# A nanobody against a Fusobacterium DUF1353 protein

The target was a DUF1353 domain-containing protein from Fusobacterium.

Target sequence: MELNPLLTEPIGERKWILREEYRYEVNGYVITVPKGFQTDLASVPRVLWVFFPPFGKYTRAAIIHDYLYSELNDTGINRYWADKIFYHIMQELGVAGYKRASMYRAVRLFGEPAWKKKLKNEGYTEQAIVDHTEEALKYNKKIKEMLKL

Starting nanobody, numbered sequentially like the target: QVQLVESGGGLVQPGGSLRLSCAASGSLFLYASYGWYRQAPGKQRELVAHISRAGRTKYADSVKGRFTISRDNAKNTVYLQMNSLKPEDTAVYYCNEALGLLKILGKPHDGEYDSWGQGTQVTVSS

Backbone model:
């Protein structure tokens, strides 16, 4: 659930900055997007902006998703759960079912290049990105239990 | 399973420097935060330095300005650069890996996926 108002300021064409930190609670876990976070919502494919403009209830979910896809992500949430959280937040905020399903499918299908670029920019090698190991599968189970999604 | 291997400890004179390394063998490095803790004989283990997965750092007051924690994400390794060492820095230094993803609103949350290394001895003596 939203813990405080989203306060953004435009700083260019299709680019915004958070004037205050933005906090969103998911089943006891608080995601905090820091003050000064800059976003162009690049984690969401731009072709969908024609049909679902980045305003209103959707904007909140998209900013959190963009944060989780950014190098500032301090949460330990991986891509799979970042996308699940995106769907969940849209649902909580009352985004229509067909819209939230379309947005979720889009980030699942087209979000991986942005996620890999983030990890490369953070200095990780291709070998470090392996997430099908026994340890990684146990980690995903644990996140599921903690987030209750 | 995650294994944390510390190295770089040793005997050094006051004012000297050491660099500790903590090599993590697991696949969860990119999700984890890391801490260096130390324990002197007869004392409780204390936090020395912490680095989040995004690279945010925190230091104990006793080491600020002298110690630097860093992480090399390509090598799954965390470092503690220790400069201007003093006899009171003498301790066993432990690497800690924490996967505490949740801070439940108004509730404490443990590091359920906490892992510890075996430790490396640092001795600062004339």
């Amino acid at each position: 659930m939203e813990l405080n108002p989203l306060l953004t300021e435009p700083i260019g064409e299709r680019k915004w900055i958070l004037r205050e930190e933005y906090r969103y609670e998911v089943n006891g876990y608080v995601i905090t997007v820091p003050k000064g976070f800059q976003t162009d919502l690049a984690s969401v494919p731009r072709v969908l902006w024609v049909f679902f403009p980045p305003f209103g209830k959707y904007t909140r979910a998209a900013i959190i998703h963009d944060y989780l896809y950014s190098e500032l992500n301090d949460t330990g949430i991986n891509r799979y759960w970042a996308d699940k959280i995106f769907y969940h937040i849209m649902q909580e905020l009352g985004v229509a079912g067909y819209k939230r399903a379309s947005m979720y499918r889009a980030v699942r299908l087209f979000g991986e290049p942005a996620w890999k670029k983030k990890l490369k920019n953070e200095g990780y090698t291709e070998q470090a990105i392996v997430d099908h190991t026994e340890e990684a599968l146990k980690y995903n189970k644990k996140i599921k239990e903690m987030l209750k999604l | 399973q995650v294994q944390l291997v510390e190295s770089g400890g040793g005997l050094v004179q006051p004012g000297g420097s050491l660099r500790l390394s903590c090599a993590a063998s697991g696949s969860l490095f990119l999700y984890a935060s890391y801490g260096w803790y130390r324990q002197a004989p007869g004392k409780q283990r204390e936090l020395v330095a912490h680095i989040s997965r995004a690279g945010r750092t925190k230091y104990a007051d006793s080491v600020k300005g002298r110690f630097t924690i860093s992480r090399d994400n390509a090598k799954n390794t965390v470092y503690l650069q220790m400069n201007s060492l003093k006899p009171e820095d003498t301790a066993v230094y432990y690497c800690n890996e924490a996967l505490g993803l949740l801070k439940i609103l108004g509730k404490p949350h443990d590091g359920e996926y906490d892992s510890w290394g075996q430790g490396t001895q640092v001795t600062v003596s004339s």

Every structure here was computed, and every gain, loss or tie is a prediction rather than a measurement.

## 1. A32Y and S52T

With A32Y in CDR1 and S52T in CDR2, the modelled interaction got stronger. Threonine kept serine's hydrogen bond to target D74 and added packing against it, while tyrosine brushed target Y139 and K142 where alanine had made no steady contact. Either larger side chain may have improved the fit. This variant became the current lead.

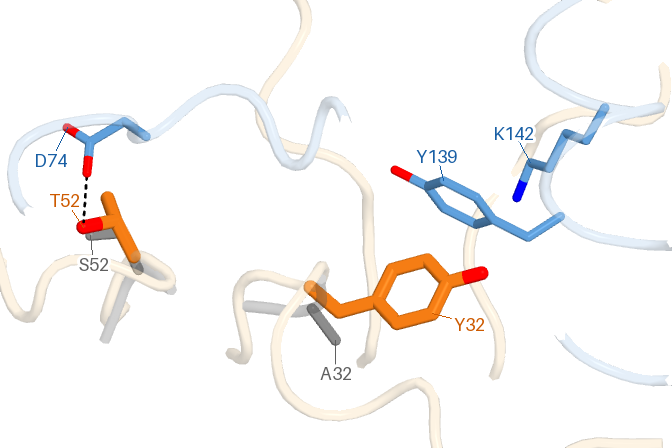
S52T and A32Y beside target D74, Y139 and K142, with old side chains gray, new ones orange and target residues blue. Each close-up shows one of several predicted models, with close polar atoms joined by dashes; only those that persist from model to model count as bonds in the text.

## 2. Y32I, G100R and L101W

Combining Y32I with the CDR3 mutations G100R and L101W made binding far less likely, by the model. No reliable complex emerged. The binder's G100 had formed a backbone hydrogen bond with target T75, and its L101 had packed against target Y29, T75, I77 and M146. Bulkier residues may have crowded this patch.

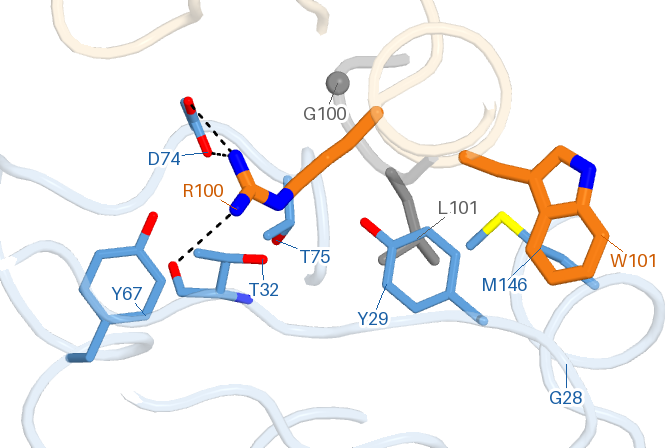
L101W and G100R near target Y29, D74, T75 and M146.

## 3. Y31I and R56G

Y31I in CDR1 and R56G in CDR2 sharply weakened the modelled interaction, leaving the binder's placement uncertain. Tyrosine had rested against target G76, N78 and Y139, and arginine had formed a salt bridge with target D74. Glycine cannot supply that charge, but the paired mutations left the cause unresolved.

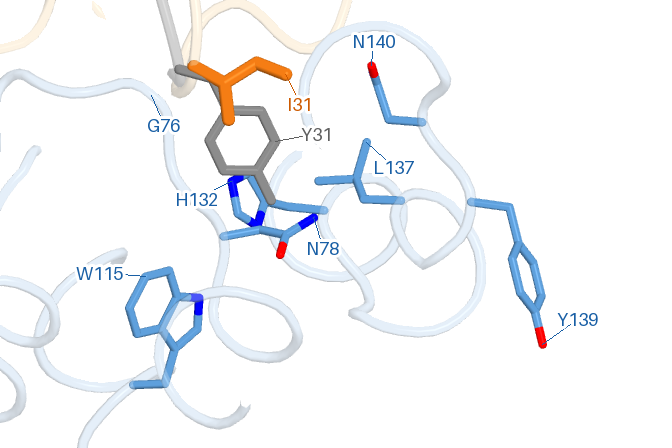
Y31I near target G76, N78 and Y139.

## 4. L99V, G100E and E112L

The CDR3 mutations L99V, G100E and E112L left the nanobody much less likely to bind, by the model. Valine packed against target Y139, whereas leucine had reached K142 and M146. Glutamate lost glycine's backbone bond to target T75 and sat near the acidic D74, where repulsion was plausible. Binder position 112 merely gave up a glancing contact with target Y29.

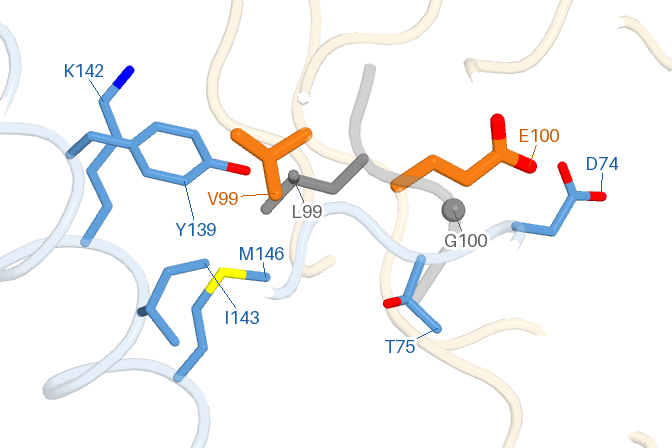
L99V and G100E near target D74, T75, Y139, K142 and M146.

## 5. L102F and E112S

After L102F and E112S in CDR3, the modelled interaction was essentially unchanged. Phenylalanine preserved leucine's hydrogen bond to target V30, a backbone contact that needs no particular side chain. Serine made no steady contact, but glutamate had only grazed target Y29. Neither mutation was kept.

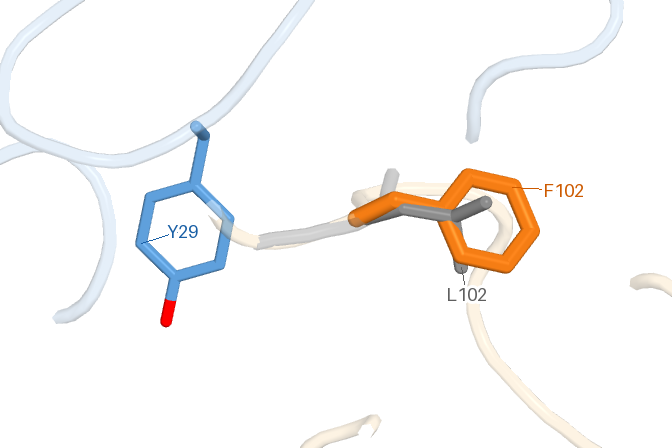
L102F beside target Y29.

## 6. S27R and L99I

S27R in CDR1 and L99I in CDR3 strengthened the modelled interaction. Serine had only skimmed the target, whereas R27 bonded through its backbone to target E135. Isoleucine retained leucine's packing on target K142 and M146 and added I143, suggesting that its branching suited this helical surface. Both mutations entered the current lead.

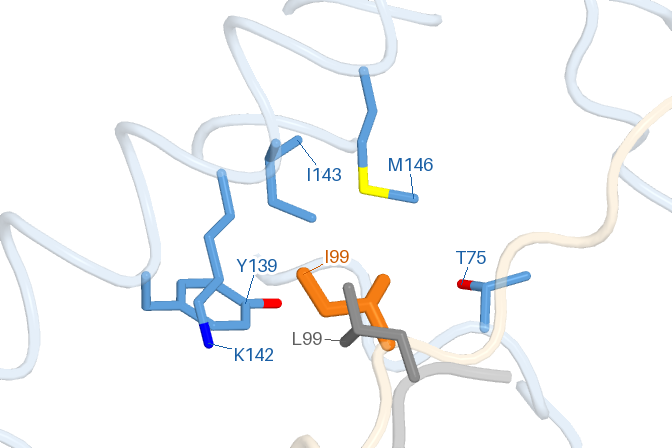
L99I against target K142, I143 and M146.

## 7. Y31I, A54R and L102T

A variant carrying Y31I, A54R and L102T was more likely to bind, by the model, and became the current lead. In CDR2, R54 kept alanine's packing on target L72 and D74 and added hydrogen bonds to the backbone of E71 and, through its own backbone, to D74. A long, basic side chain plausibly suited this acidic loop.

The binder's I31 touched target G76 and Y139, giving up tyrosine's contacts with N78 and I129, while its T102 maintained the backbone bond to target V30. Tolerance of Y31I here cast suspicion on R56G in variant 3, although the backgrounds differed.

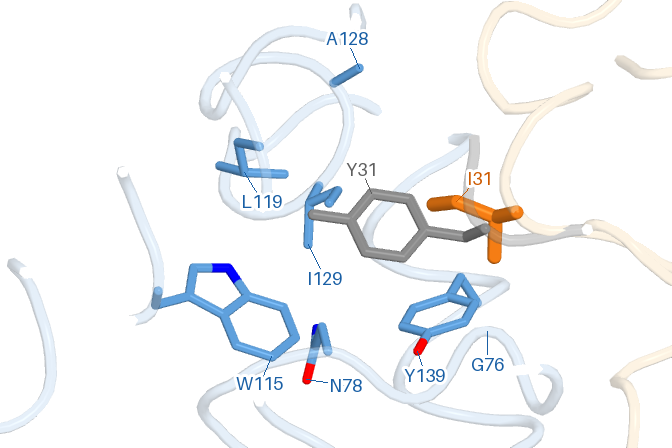
Y31I among target G76, N78, I129 and Y139.

## 8. D110E and G111T

Introducing D110E and G111T into CDR3 made no appreciable difference to predicted binding. Neither position held a steady target contact before or after, which probably explained the tolerance. The current lead stayed.

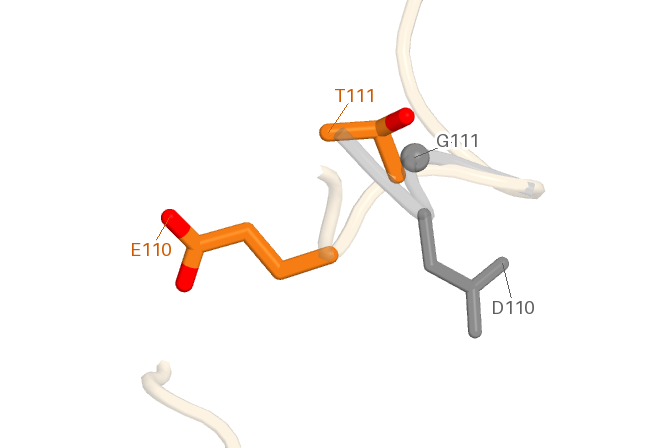
D110E and G111T, with no target residue close enough to be drawn.

## 9. R27S and T102S

With R27S and T102S, the modelled interaction held about level. In the current lead's model, R27 formed salt bridges with target D131 and E135 and a hydrogen bond with T133. Serine lost these but hydrogen-bonded to E135, and binder S102 kept the backbone bond to target V30. The salt bridges thus seemed dispensable, hinting that L99I had mattered more in variant 6. Neither serine was adopted.

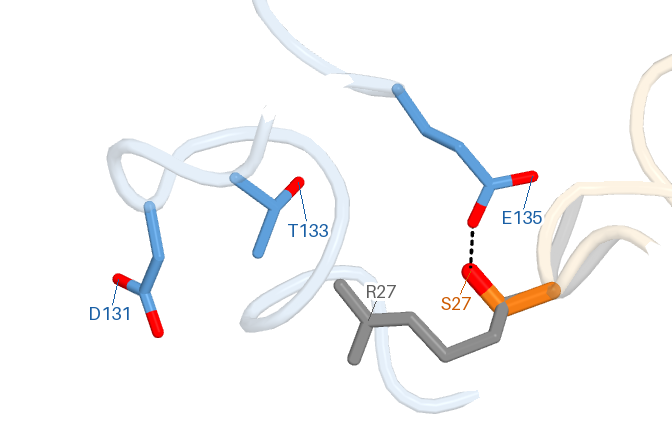
R27S beside target D131, T133 and E135.

## 10. I31Y, T102S and K103N

I31Y, T102S and K103N left the design about as likely to bind, by the model, and were not retained. Tyrosine added target A128 and I129 to isoleucine's contacts, serine preserved the bond to target V30, and asparagine lost lysine's packing on target Y29. Barring offsetting effects, these positions were permissive, which indirectly pointed to A54R as the useful mutation in variant 7.

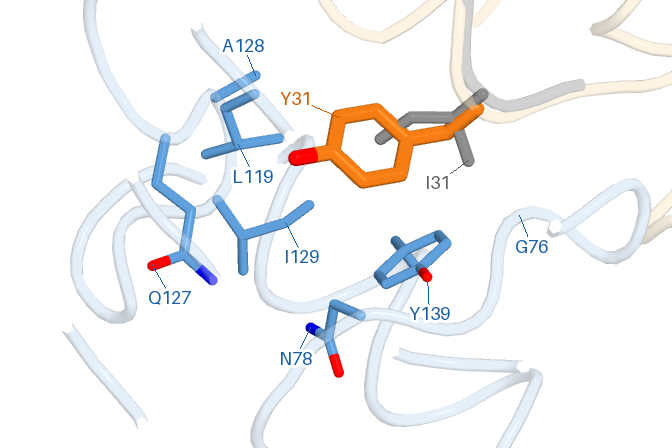
I31Y near target G76, A128, I129 and Y139.

## 11. G26Q, Y32R and G100S

The modelled interaction became much weaker with G26Q, Y32R and G100S, and no dependable pose was found. Previously, binder G26 had grazed target E135, Y32 had packed on target Y139, and G100 had bonded to target T75. Even serine may have been too large at position 100, though placing arginine near target K142 could also have hurt.

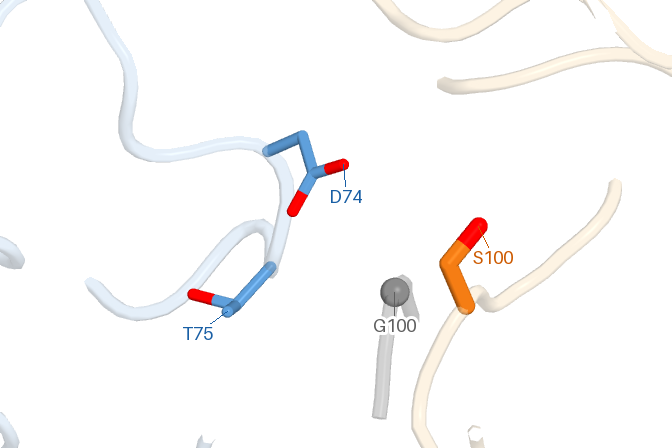
G100S beside target D74 and T75.

## 12. T52S, I99N and G100D

Together, T52S, I99N and G100D greatly lowered the predicted likelihood of binding. The model could not place the binder with confidence. Serine removed threonine's methyl group beside target D74, and asparagine put a polar amide where isoleucine had packed on target Y139, I143 and M146. Aspartate replaced the glycine bonded to target T75, possibly adding both crowding and repulsion from D74.

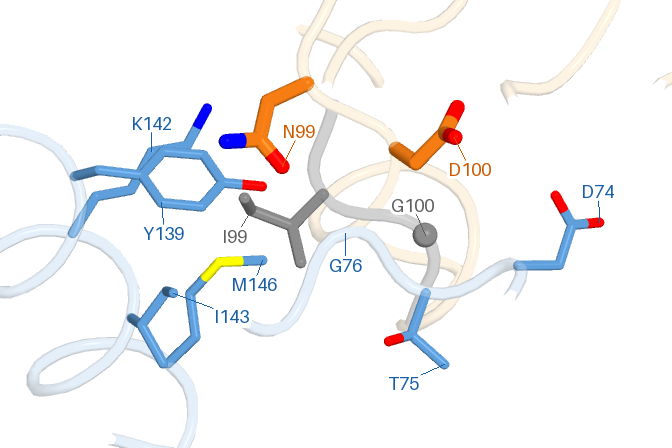
I99N and G100D near target D74, T75, Y139, I143 and M146.

## 13. G26R and I99L

G26R with I99L weakened the modelled interaction. Arginine packed on target E135, which glycine had only brushed, and leucine kept isoleucine's partners while adding target G76. Elsewhere, binder R53 lost its packing on target Y124, but that had also happened in neutral variants. The contacts did not explain the decline, though it fitted a preference for isoleucine at 99.

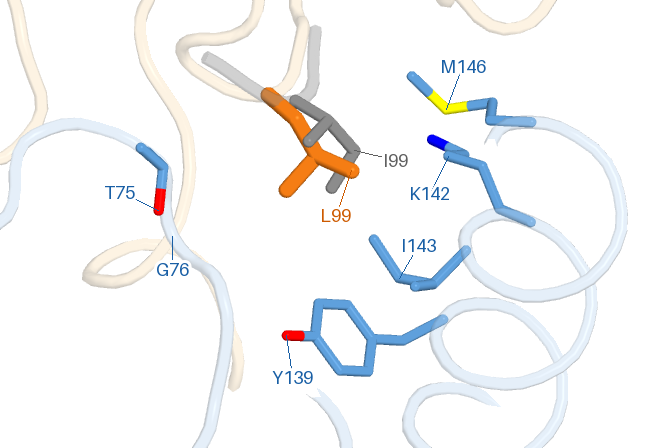
I99L near target G76, Y139, I143 and M146.

## 14. R53K, I99R and T102I

By the model, R53K, I99R and T102I made binding far less likely. No convincing complex formed. In CDR2, R53 had made a salt bridge with target E122 and hydrogen bonds with Y124 and the N73 backbone, a network that lysine might not span. Arginine at binder position 99 brought charge to a largely hydrophobic patch. T102I seemed less suspect, since other side chains there had preserved the bond to target V30.

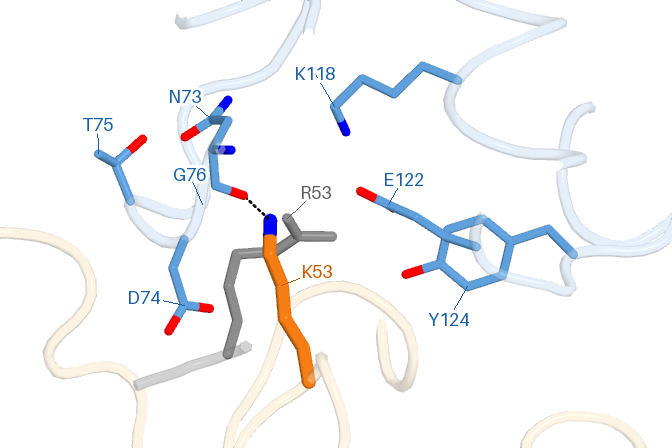
R53K near target N73, D74, E122 and Y124.

## 15. L30V and Y32W

The CDR1 mutations L30V and Y32W had little effect on the modelled interaction and were set aside. Valine packed on target Y124 as leucine had. Tryptophan retained tyrosine's contact with target Y139 and added K142, while binder L101 lost its packing on target M146. The similar side chains apparently rearranged the packing without improving it.

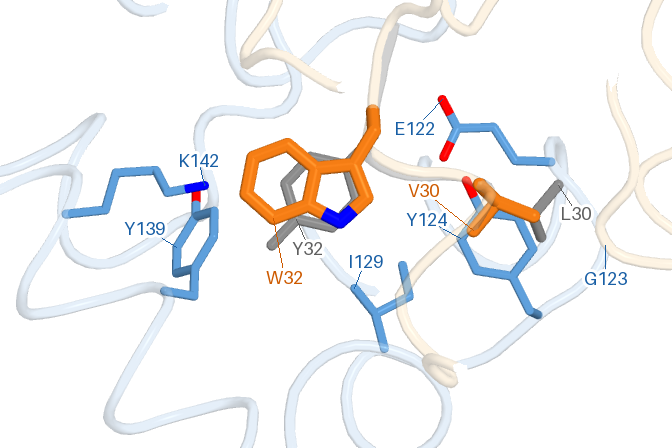
Y32W and L30V near target Y124, Y139 and K142.

## 16. R53Y and I99L

On introducing R53Y and I99L, the modelled interaction got far weaker. Tyrosine still bonded to the target's N73 backbone and packed on D74 and Y124, but lost arginine's salt bridge to E122 and hydrogen bond to Y124. Leucine traded target Y139 for G76. The decline exceeded that of variant 13, which shared I99L, suggesting that arginine's polar contacts mattered despite the like charge of target K118 nearby.

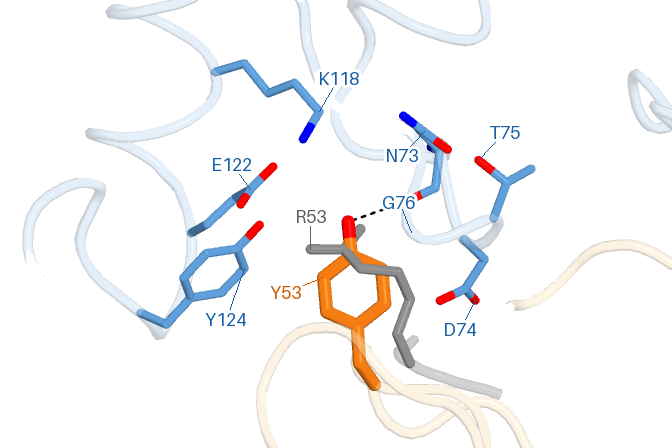
R53Y near target N73, D74, K118, E122 and Y124.

## What the predictions favor

The best design was variant 7, which carried S27R, Y31I, A32Y, S52T, A54R, L99I and L102T. Its interface was confidently modelled, and it was predicted to be far more likely to bind than the starting nanobody.

Final sequence: QVQLVESGGGLVQPGGSLRLSCAASGRLFLIYSYGWYRQAPGKQRELVAHITRRGRTKYADSVKGRFTISRDNAKNTVYLQMNSLKPEDTAVYYCNEAIGLTKILGKPHDGEYDSWGQGTQVTVSS

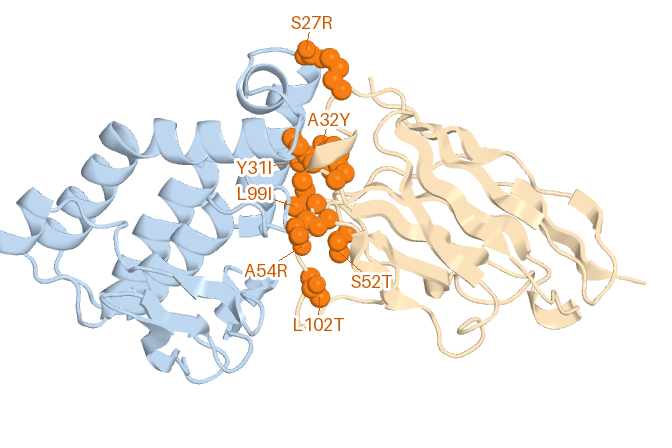
The final complex, with the target pale blue, the binder pale orange and side chains that differ from the start as orange spheres.

Because mutations always came in groups, preferences at single positions are inferences. In CDR2, the predictions favor threonine at 52 and arginines at 53, 54 and 56, gathered around target D74, with binder R53 also reaching target E122 and Y124. In CDR3, they favor isoleucine at 99 against target Y139, I143 and M146, glycine at 100 against target T75, and leucine at 101 against target Y29 and M146. An aromatic residue at binder position 32 suits target Y139.

Binder positions 27, 30, 31, 103 and 110–112 appear more forgiving, as does 102, which bonds to target V30 through its backbone. The changes to avoid are those that accompanied large predicted losses: any side chain at 100, a polar or charged residue at 99, and removal of the arginine at 53 or 56.